The starting design is an antibody Fv that sits against the helices and C-terminal tail of a ribbon-helix-helix domain-containing protein from Alphaproteobacteria.

Target: MKKRSVTIHGHRTSISLEDPFWDSLNEIATKRGQSLASLITEIDKNRDGGLSSALRLFVFAELTQNDNG

Starting design: VH: EVQLVQSGAEVKKPGSSVKVSCKASGGSSYIIFFSWVRQAPGQGLEWMGVIELTFGLFNYAQKFQGRVTITADESTSTAYMELSSLRSEDTAVYYCARREVSVSDDEPRKYWGQGTLVTVSS VL: NFMLTQPHSVSESPGKTVTISCTRSSGSIDSQSVQWYQQRPGSAPTTVIYDDSERPSGVPDRFSGSIDSSSNSASLTISGLKTEDEADYYCQSYDSSLKSRVFGGGTKLTVL

Modelled complex:
Amino acid sequence: MKKRSVTIHGHRTSISLEDPFWDSLNEIATKRGQSLASLITEIDKNRDGGLSSALRLFVFAELTQNDNG
Amino acid sequence: EVQLVQSGAEVKKPGSSVKVSCKASGGSSYIIFFSWVRQAPGQGLEWMGVIELTFGLFNYAQKFQGRVTITADESTSTAYMELSSLRSEDTAVYYCARREVSVSDDEPRKYWGQGTLVTVSS
Amino acid sequence: NFMLTQPHSVSESPGKTVTISCTRSSGSIDSQSVQWYQQRPGSAPTTVIYDDSERPSGVPDRFSGSIDSSSNSASLTISGLKTEDEADYYCQSYDSSLKSRVFGGGTKLTVL
Repeated sequence: MKKRSVTIHGHRTSISLEDPFWDSLNEIATKRGQSLASLITEIDKNRDGGLSSALRLFVFAELTQNDNG
Repeated sequence: EVQLVQSGAEVKKPGSSVKVSCKASGGSSYIIFFSWVRQAPGQGLEWMGVIELTFGLFNYAQKFQGRVTITADESTSTAYMELSSLRSEDTAVYYCARREVSVSDDEPRKYWGQGTLVTVSS
Repeated sequence: NFMLTQPHSVSESPGKTVTISCTRSSGSIDSQSVQWYQQRPGSAPTTVIYDDSERPSGVPDRFSGSIDSSSNSASLTISGLKTEDEADYYCQSYDSSLKSRVFGGGTKLTVL
């Protein structure tokens, strides 16, 4: 698990996320044509807990709808 | 090649519970999902739910809410499906399926277990 | 929530082509990817098409998948039919409102 910095609403925020979840989050942002910071800001707006947990839930939801085999 | 081995066939009475296991060979650095799908005799496939191996994030089909519990043990790479309040219509072959997700590999890697026959008889 | 409707059975001769349809009852077929599974008697299902039209490694190119937005359906086409293609075939998609996978009712393919 690595700590990473992202700017959200003008404030730097530290995020701890496992590499597979982080890489998936970046891929989803790219596929949507938006910055990672923009995507994280949207997820942060609606979260019910820690940001890392919300990001894991978001990645889980996105990946479960993409049944690649 | 990932191999999935499920627990053996079971005969159960109505109202009881069954717990089926699904063990995968080897570990992975990918996100791992285990799904459960059942098939009643002569019928089609019916999705039951999914669990993510590391954090236990899960979703269940609405039909099974309140009766199904899906769990996973990352240390043994094993998923479990428990179905309670069994009825005769729960007689089916229960399959597990495992999917690996990687940003560097677009082709899905999905493997199925051999199936576990659960017979619910009065 | 939606259903995926497939014909109960189809049959065709070896060497010919068959198409199996999968029609979505509500919402757009385009909104989520469609997978196709082959199940031989006594065996677990295996993927023959994912992401509407992609083949996993090891699946012959005579298997193809397509989407028809106007009929709100997906299709599996098998050309150059072989007797080993005799199996049940299921389409599958995802219901985002229920966060659940949905299977079609299945199609028995007989190769005569």

Every structure and binding outcome here is predicted from modelled complexes, not measured. Numbering is sequential along each chain, and antibody residues are marked VH or VL.

VH I31, F33, E52, F55, L57 and V101 cover a largely hydrophobic patch around target F21, L57, F60 and L63. VH R99, P108 and K110 join VL in holding the target's tail, which includes the acidic D67. This design is our first reference.

The predicted affinity conferred by VH F55H and L57I falls far below the reference's. The original side chains cover target E18, F21, R56, L57 and F60. The variant has no reliable pose, so its contacts cannot tell us which mutation is responsible.

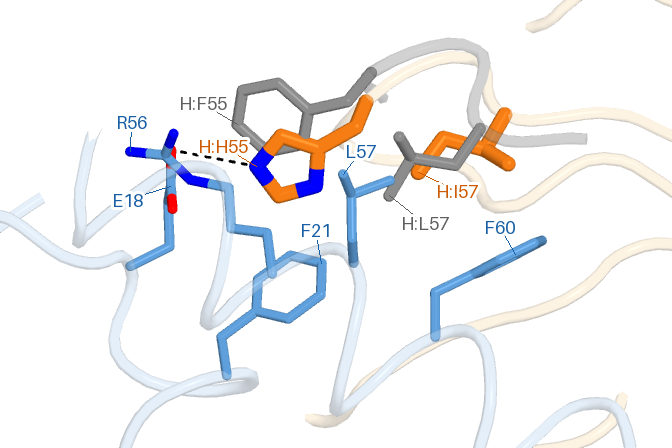
VH F55H and L57I beside target E18, F21, R56, L57 and F60, with old side chains gray, new ones orange and target residues blue. Throughout, dashed lines are the polar contacts of just the one model drawn; the text counts only contacts that most of the models share.

With VH I31T, L57Y and V103H plus VL R101V, modelled binding drops sharply. No convincing complex emerges. Possible costs include disturbed packing of VH I31 and L57 and the loss of VL R101's salt bridge to target D67.

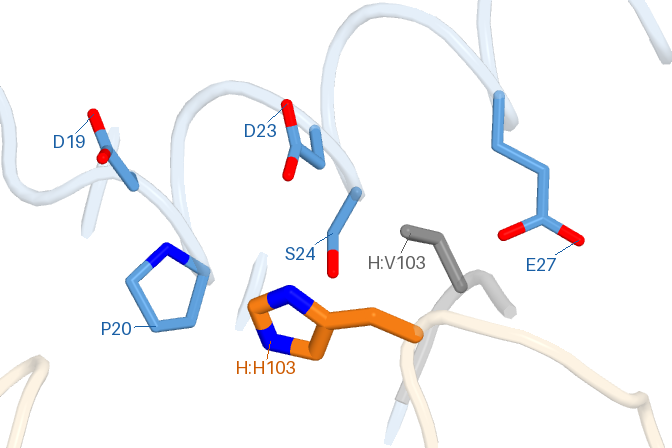
VH V103H, overlaid on the reference pose, near target D19, P20, D23, S24 and E27.

VH F33Y, F55S and P108H with VL Y94H: a large predicted impairment. The mutations alter aromatic contacts with the target's helices and a proline contact with its tail all at once, and the resulting placement is uncertain.

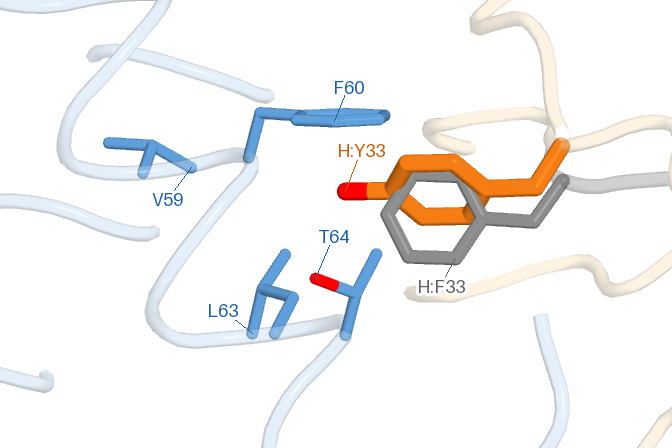
VH F33Y beside target V59, F60, L63 and T64.

The predicted affinity conferred by VH F55H and V103S far exceeds the reference's, and this variant takes its place. Like phenylalanine, histidine lies against target F21 and R56, but it also hydrogen-bonds to E18 and R56. A polar ring plausibly suits this charged rim. VH S103 only grazes target E27, while VH I31 gains contact with target L63 and VH N59 with target F60.

Neither mutation is tested alone, but the result casts suspicion on VH L57I in the first variant.

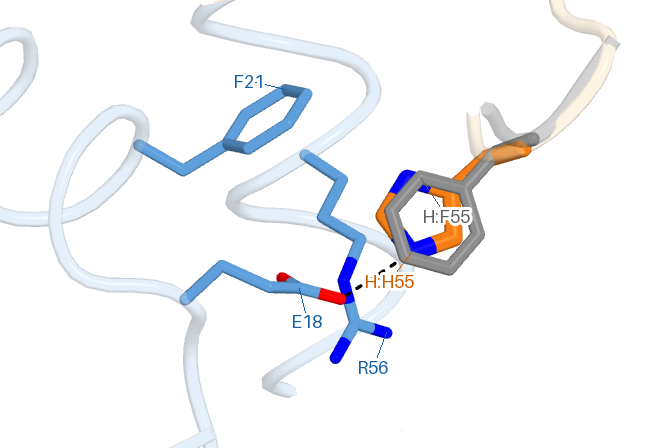
VH F55H beside target E18, F21 and R56.

With VH L57R and R99H, modelled binding falls steeply, leaving no dependable pose. One mutation puts a charge beside the hydrophobic target L57 and F60. The other removes an arginine that hydrogen-bonds to the backbone of target L63 and N66 and forms a salt bridge with D67.

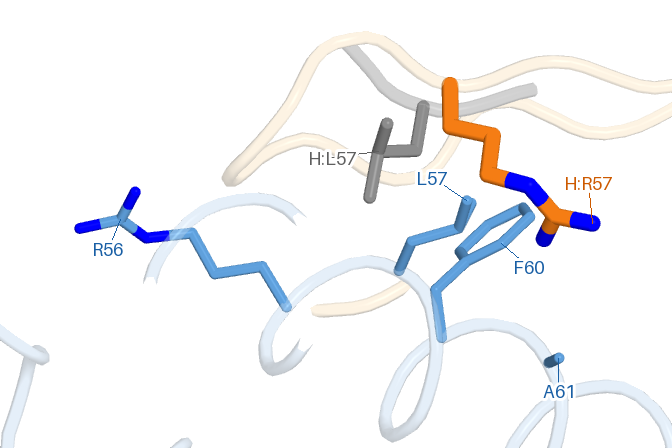
VH L57R, overlaid on the reference pose, near target R56, L57, F60 and A61.

VH L57P and S103F: a severe predicted setback. The new contacts are unresolved. Proline may sacrifice leucine's packing and distort its loop, while phenylalanine adds bulk where serine just brushes target E27.

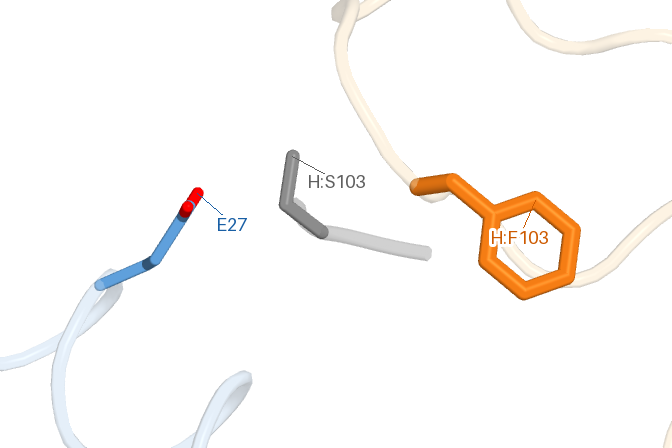
VH S103F, overlaid on the reference pose, near target E27.

The expected affinity with VH Y30F, V50T, N59D and R99G trails the reference's by a wide margin, and the pose is unsettled. Glycine cannot supply arginine's side-chain bonds, though the more polar VH T50 and D59 could also be unwelcome near target F60.

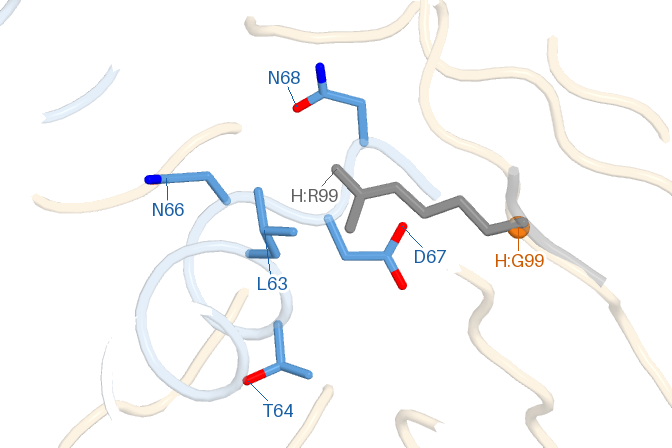
VH R99G, overlaid on the reference pose, near target L63, T64, N66, D67 and N68.

With VH F33L, F58T and S104G plus VL S100E, modelled binding holds about steady, so the reference stays. VH L33 still meets target F60 and L63, though no longer T64. VH G104 keeps a backbone hydrogen bond to target E27, which needs no side chain. The other two positions have little contact to lose.

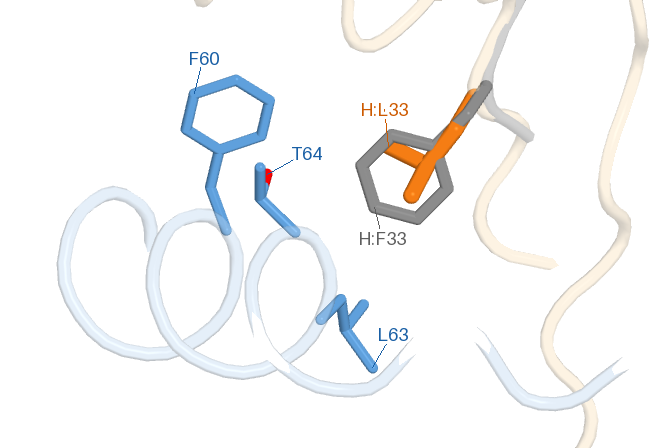
VH F33L beside target F60, L63 and T64.

VH L57F with VL Y94A: a predicted impairment. Phenylalanine reaches the same target residues as leucine, but alanine gives up most of tyrosine's contact with target T64 and Q65. That lost surface is a plausible cause, although the larger residue at VH 57 may contribute.

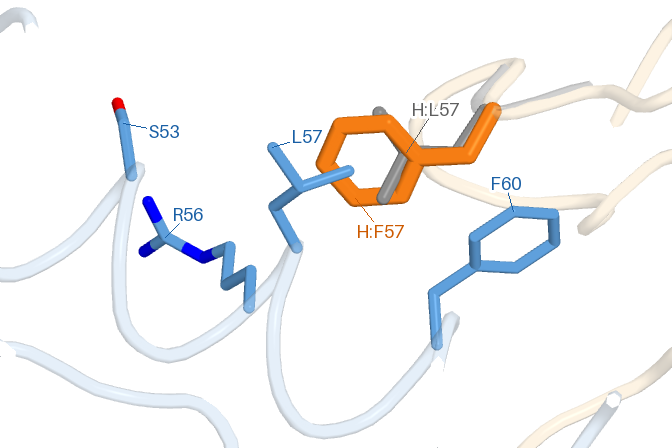
VH L57F beside target S53, R56, L57 and F60.

The predicted affinity conferred by VH S103P and D106R plus VL Q32N and R101Q exceeds the reference's, and all four carry forward. VH P103 now rests against target D23 and may stiffen its loop. VL Q101 keeps the hydrogen bond to the backbone of target T64 but loses the salt bridge to D67, which still pairs with VH R99 and K110.

Meanwhile, VL N32 scarcely reaches target Q65, and VH R106 sits near the similarly charged target K31. The contacts explain the gain only in part.

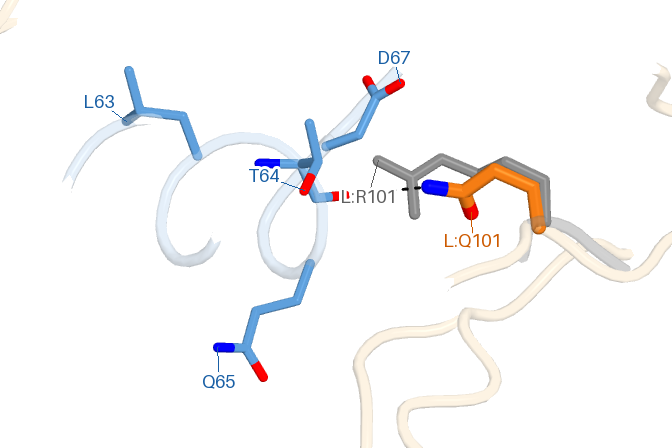
VL R101Q beside target L63, T64, Q65 and D67.

With VH P108L and VL N32Q, modelled binding drops. The restored glutamine hydrogen-bonds to target Q65, but leucine touches only target N68, where proline also meets G69. Losing proline's fit or rigidity may outweigh the added bonding.

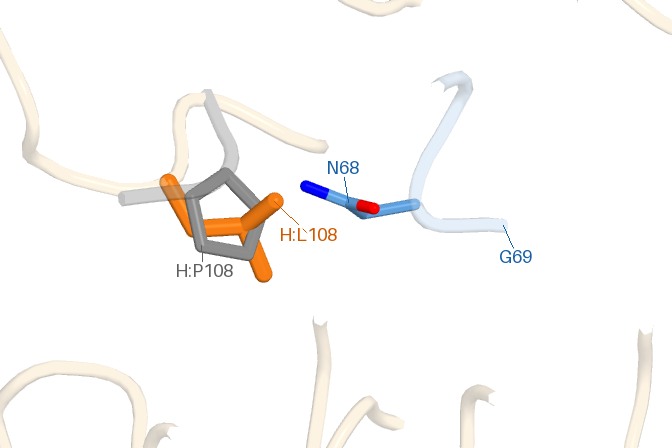
VH P108L beside target N68 and G69.

VH F33L, H55F, P103K and E107W: a predicted loss. VH F55 cannot make histidine's hydrogen bonds to target E18 and R56, and VH L33 now contacts only target F60. A new salt bridge from VH K103 to target D23 apparently fails to compensate, and VH W107 makes no lasting contact.

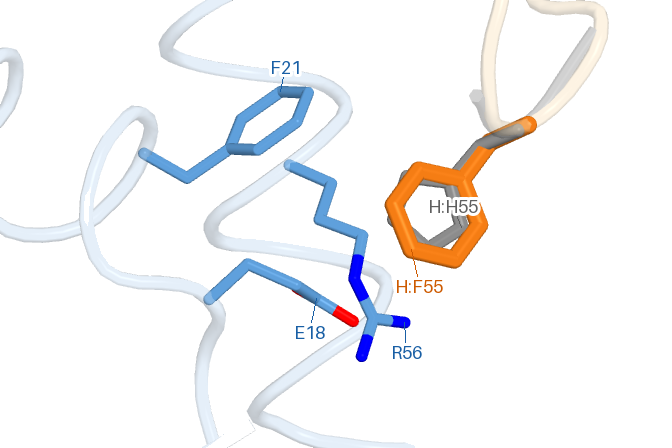
VH H55F beside target E18, F21 and R56.

The computed affinity with VH F33Y and N59K lags far behind the reference's. Both positions keep their packing, and lysine adds a hydrogen bond to target T64, so local contacts do not explain the drop. Elsewhere, VH I31, P108 and K110 lose interactions, suggesting that the larger side chains shift the fit.

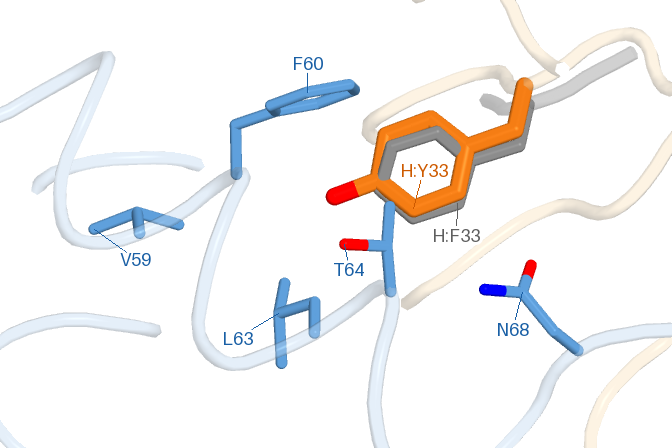
VH F33Y beside target V59, F60, L63, T64 and N68.

With VH L57Y, R99Y, R106W and P108L, modelled binding plunges, and no clear pose remains. Any relief from removing the charge near target K31 seems overwhelmed by changes to residues that hold the hydrophobic patch and the tail.

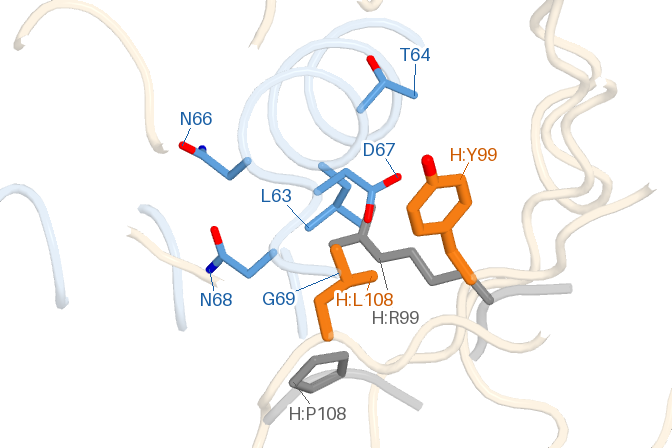
VH R99Y and P108L, overlaid on the reference pose, near target L63, T64 and N66 through G69.

VH V50L and R99H: a major predicted impairment, with no trustworthy pose to inspect. Histidine is shorter than arginine and mostly neutral, so it probably cannot bridge the target's backbone and D67. Leucine may also crowd target F60 and T64, which valine only skims.

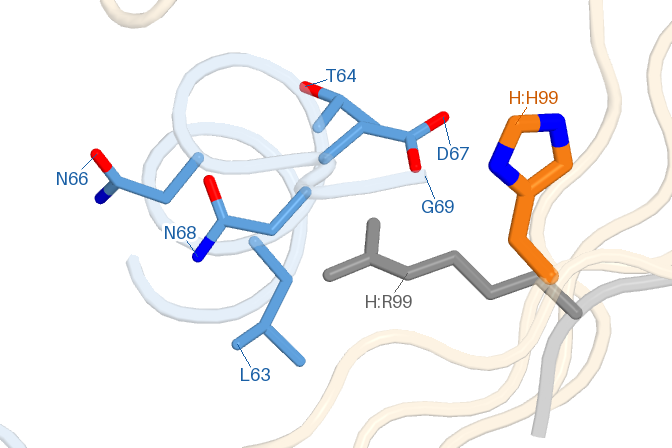
VH R99H, overlaid on the reference pose, near target L63, T64 and N66 through G69.

The expected affinity with VH R99P and VL Y50A is far below the reference's. The variant cannot be placed with confidence. It lacks both the arginine's polar grip and the tyrosine ring that lies against target N68, and either loss could matter.

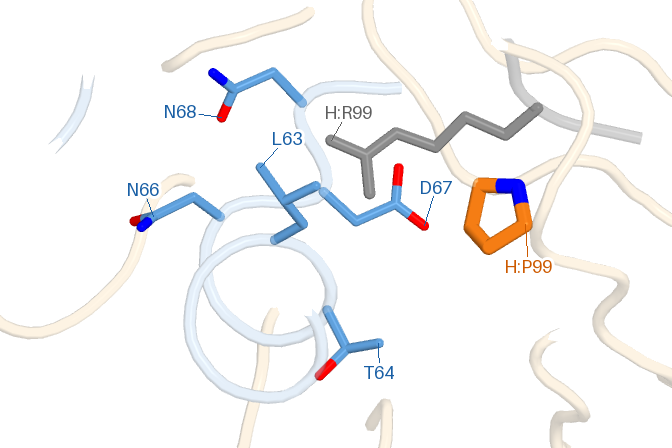
VH R99P, overlaid on the reference pose, near target L63, T64, N66, D67 and N68.

With VH Y30I, R99Q and V101I plus VL Y94N, modelled binding drops heavily, and the geometry is again uncertain. Glutamine can donate hydrogen bonds but offers target D67 no positive charge. Packing against target L63, T64 and Q65 may suffer too.

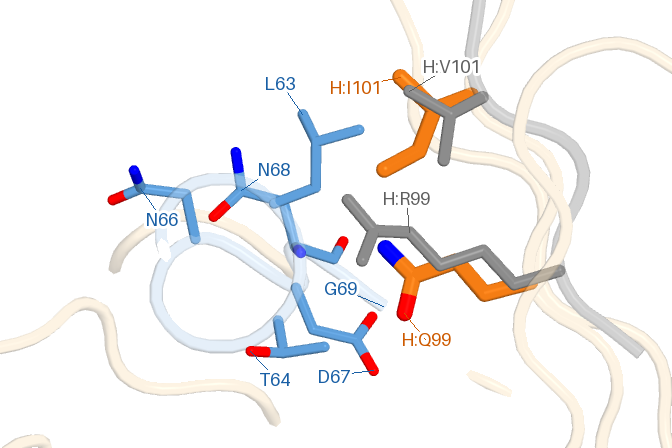
VH R99Q and V101I, overlaid on the reference pose, near target L63, T64 and N66 through G69.

The best design overall carries VH F55H, V103P and D106R with VL Q32N and R101Q. It has a confidently modelled interface and is predicted to bind far better than the start.

Final design: VH: EVQLVQSGAEVKKPGSSVKVSCKASGGSSYIIFFSWVRQAPGQGLEWMGVIELTHGLFNYAQKFQGRVTITADESTSTAYMELSSLRSEDTAVYYCARREVSPSDREPRKYWGQGTLVTVSS VL: NFMLTQPHSVSESPGKTVTISCTRSSGSIDSNSVQWYQQRPGSAPTTVIYDDSERPSGVPDRFSGSIDSSSNSASLTISGLKTEDEADYYCQSYDSSLKSQVFGGGTKLTVL

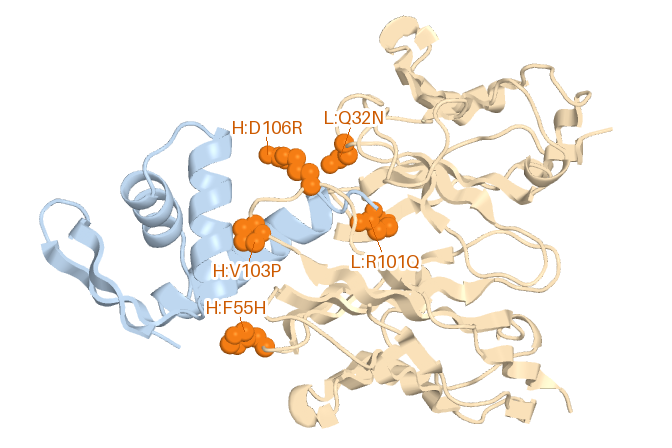
The final complex, with the target pale blue, the antibody pale orange and side chains that differ from the start as orange spheres.

For this target, the predictions favor a hydrophobic center with polar partners at its edges. VH I31, F33, L57 and V101 supply nonpolar cover around target F21, F60 and L63, while histidine at VH 55 combines packing with hydrogen bonds to target E18 and R56. At the tail, they favor positive VH R99 and K110 beside target D67, proline at VH 108, tyrosines at VL 50 and 94, and side chains that bond to the target's backbone, such as VL Q35, Y37 and Q101. Proline at VH 103 adds contact with target D23, though its own contribution is not isolated.

The predictions argue most consistently against replacing VH L57 or R99: every variant that does so fares worse, although each also carries other mutations. They also discourage extra bulk near target F60 and smaller side chains at VL 94. A new hydrogen bond or salt bridge is no assurance of better predicted binding when existing contacts are lost along the way.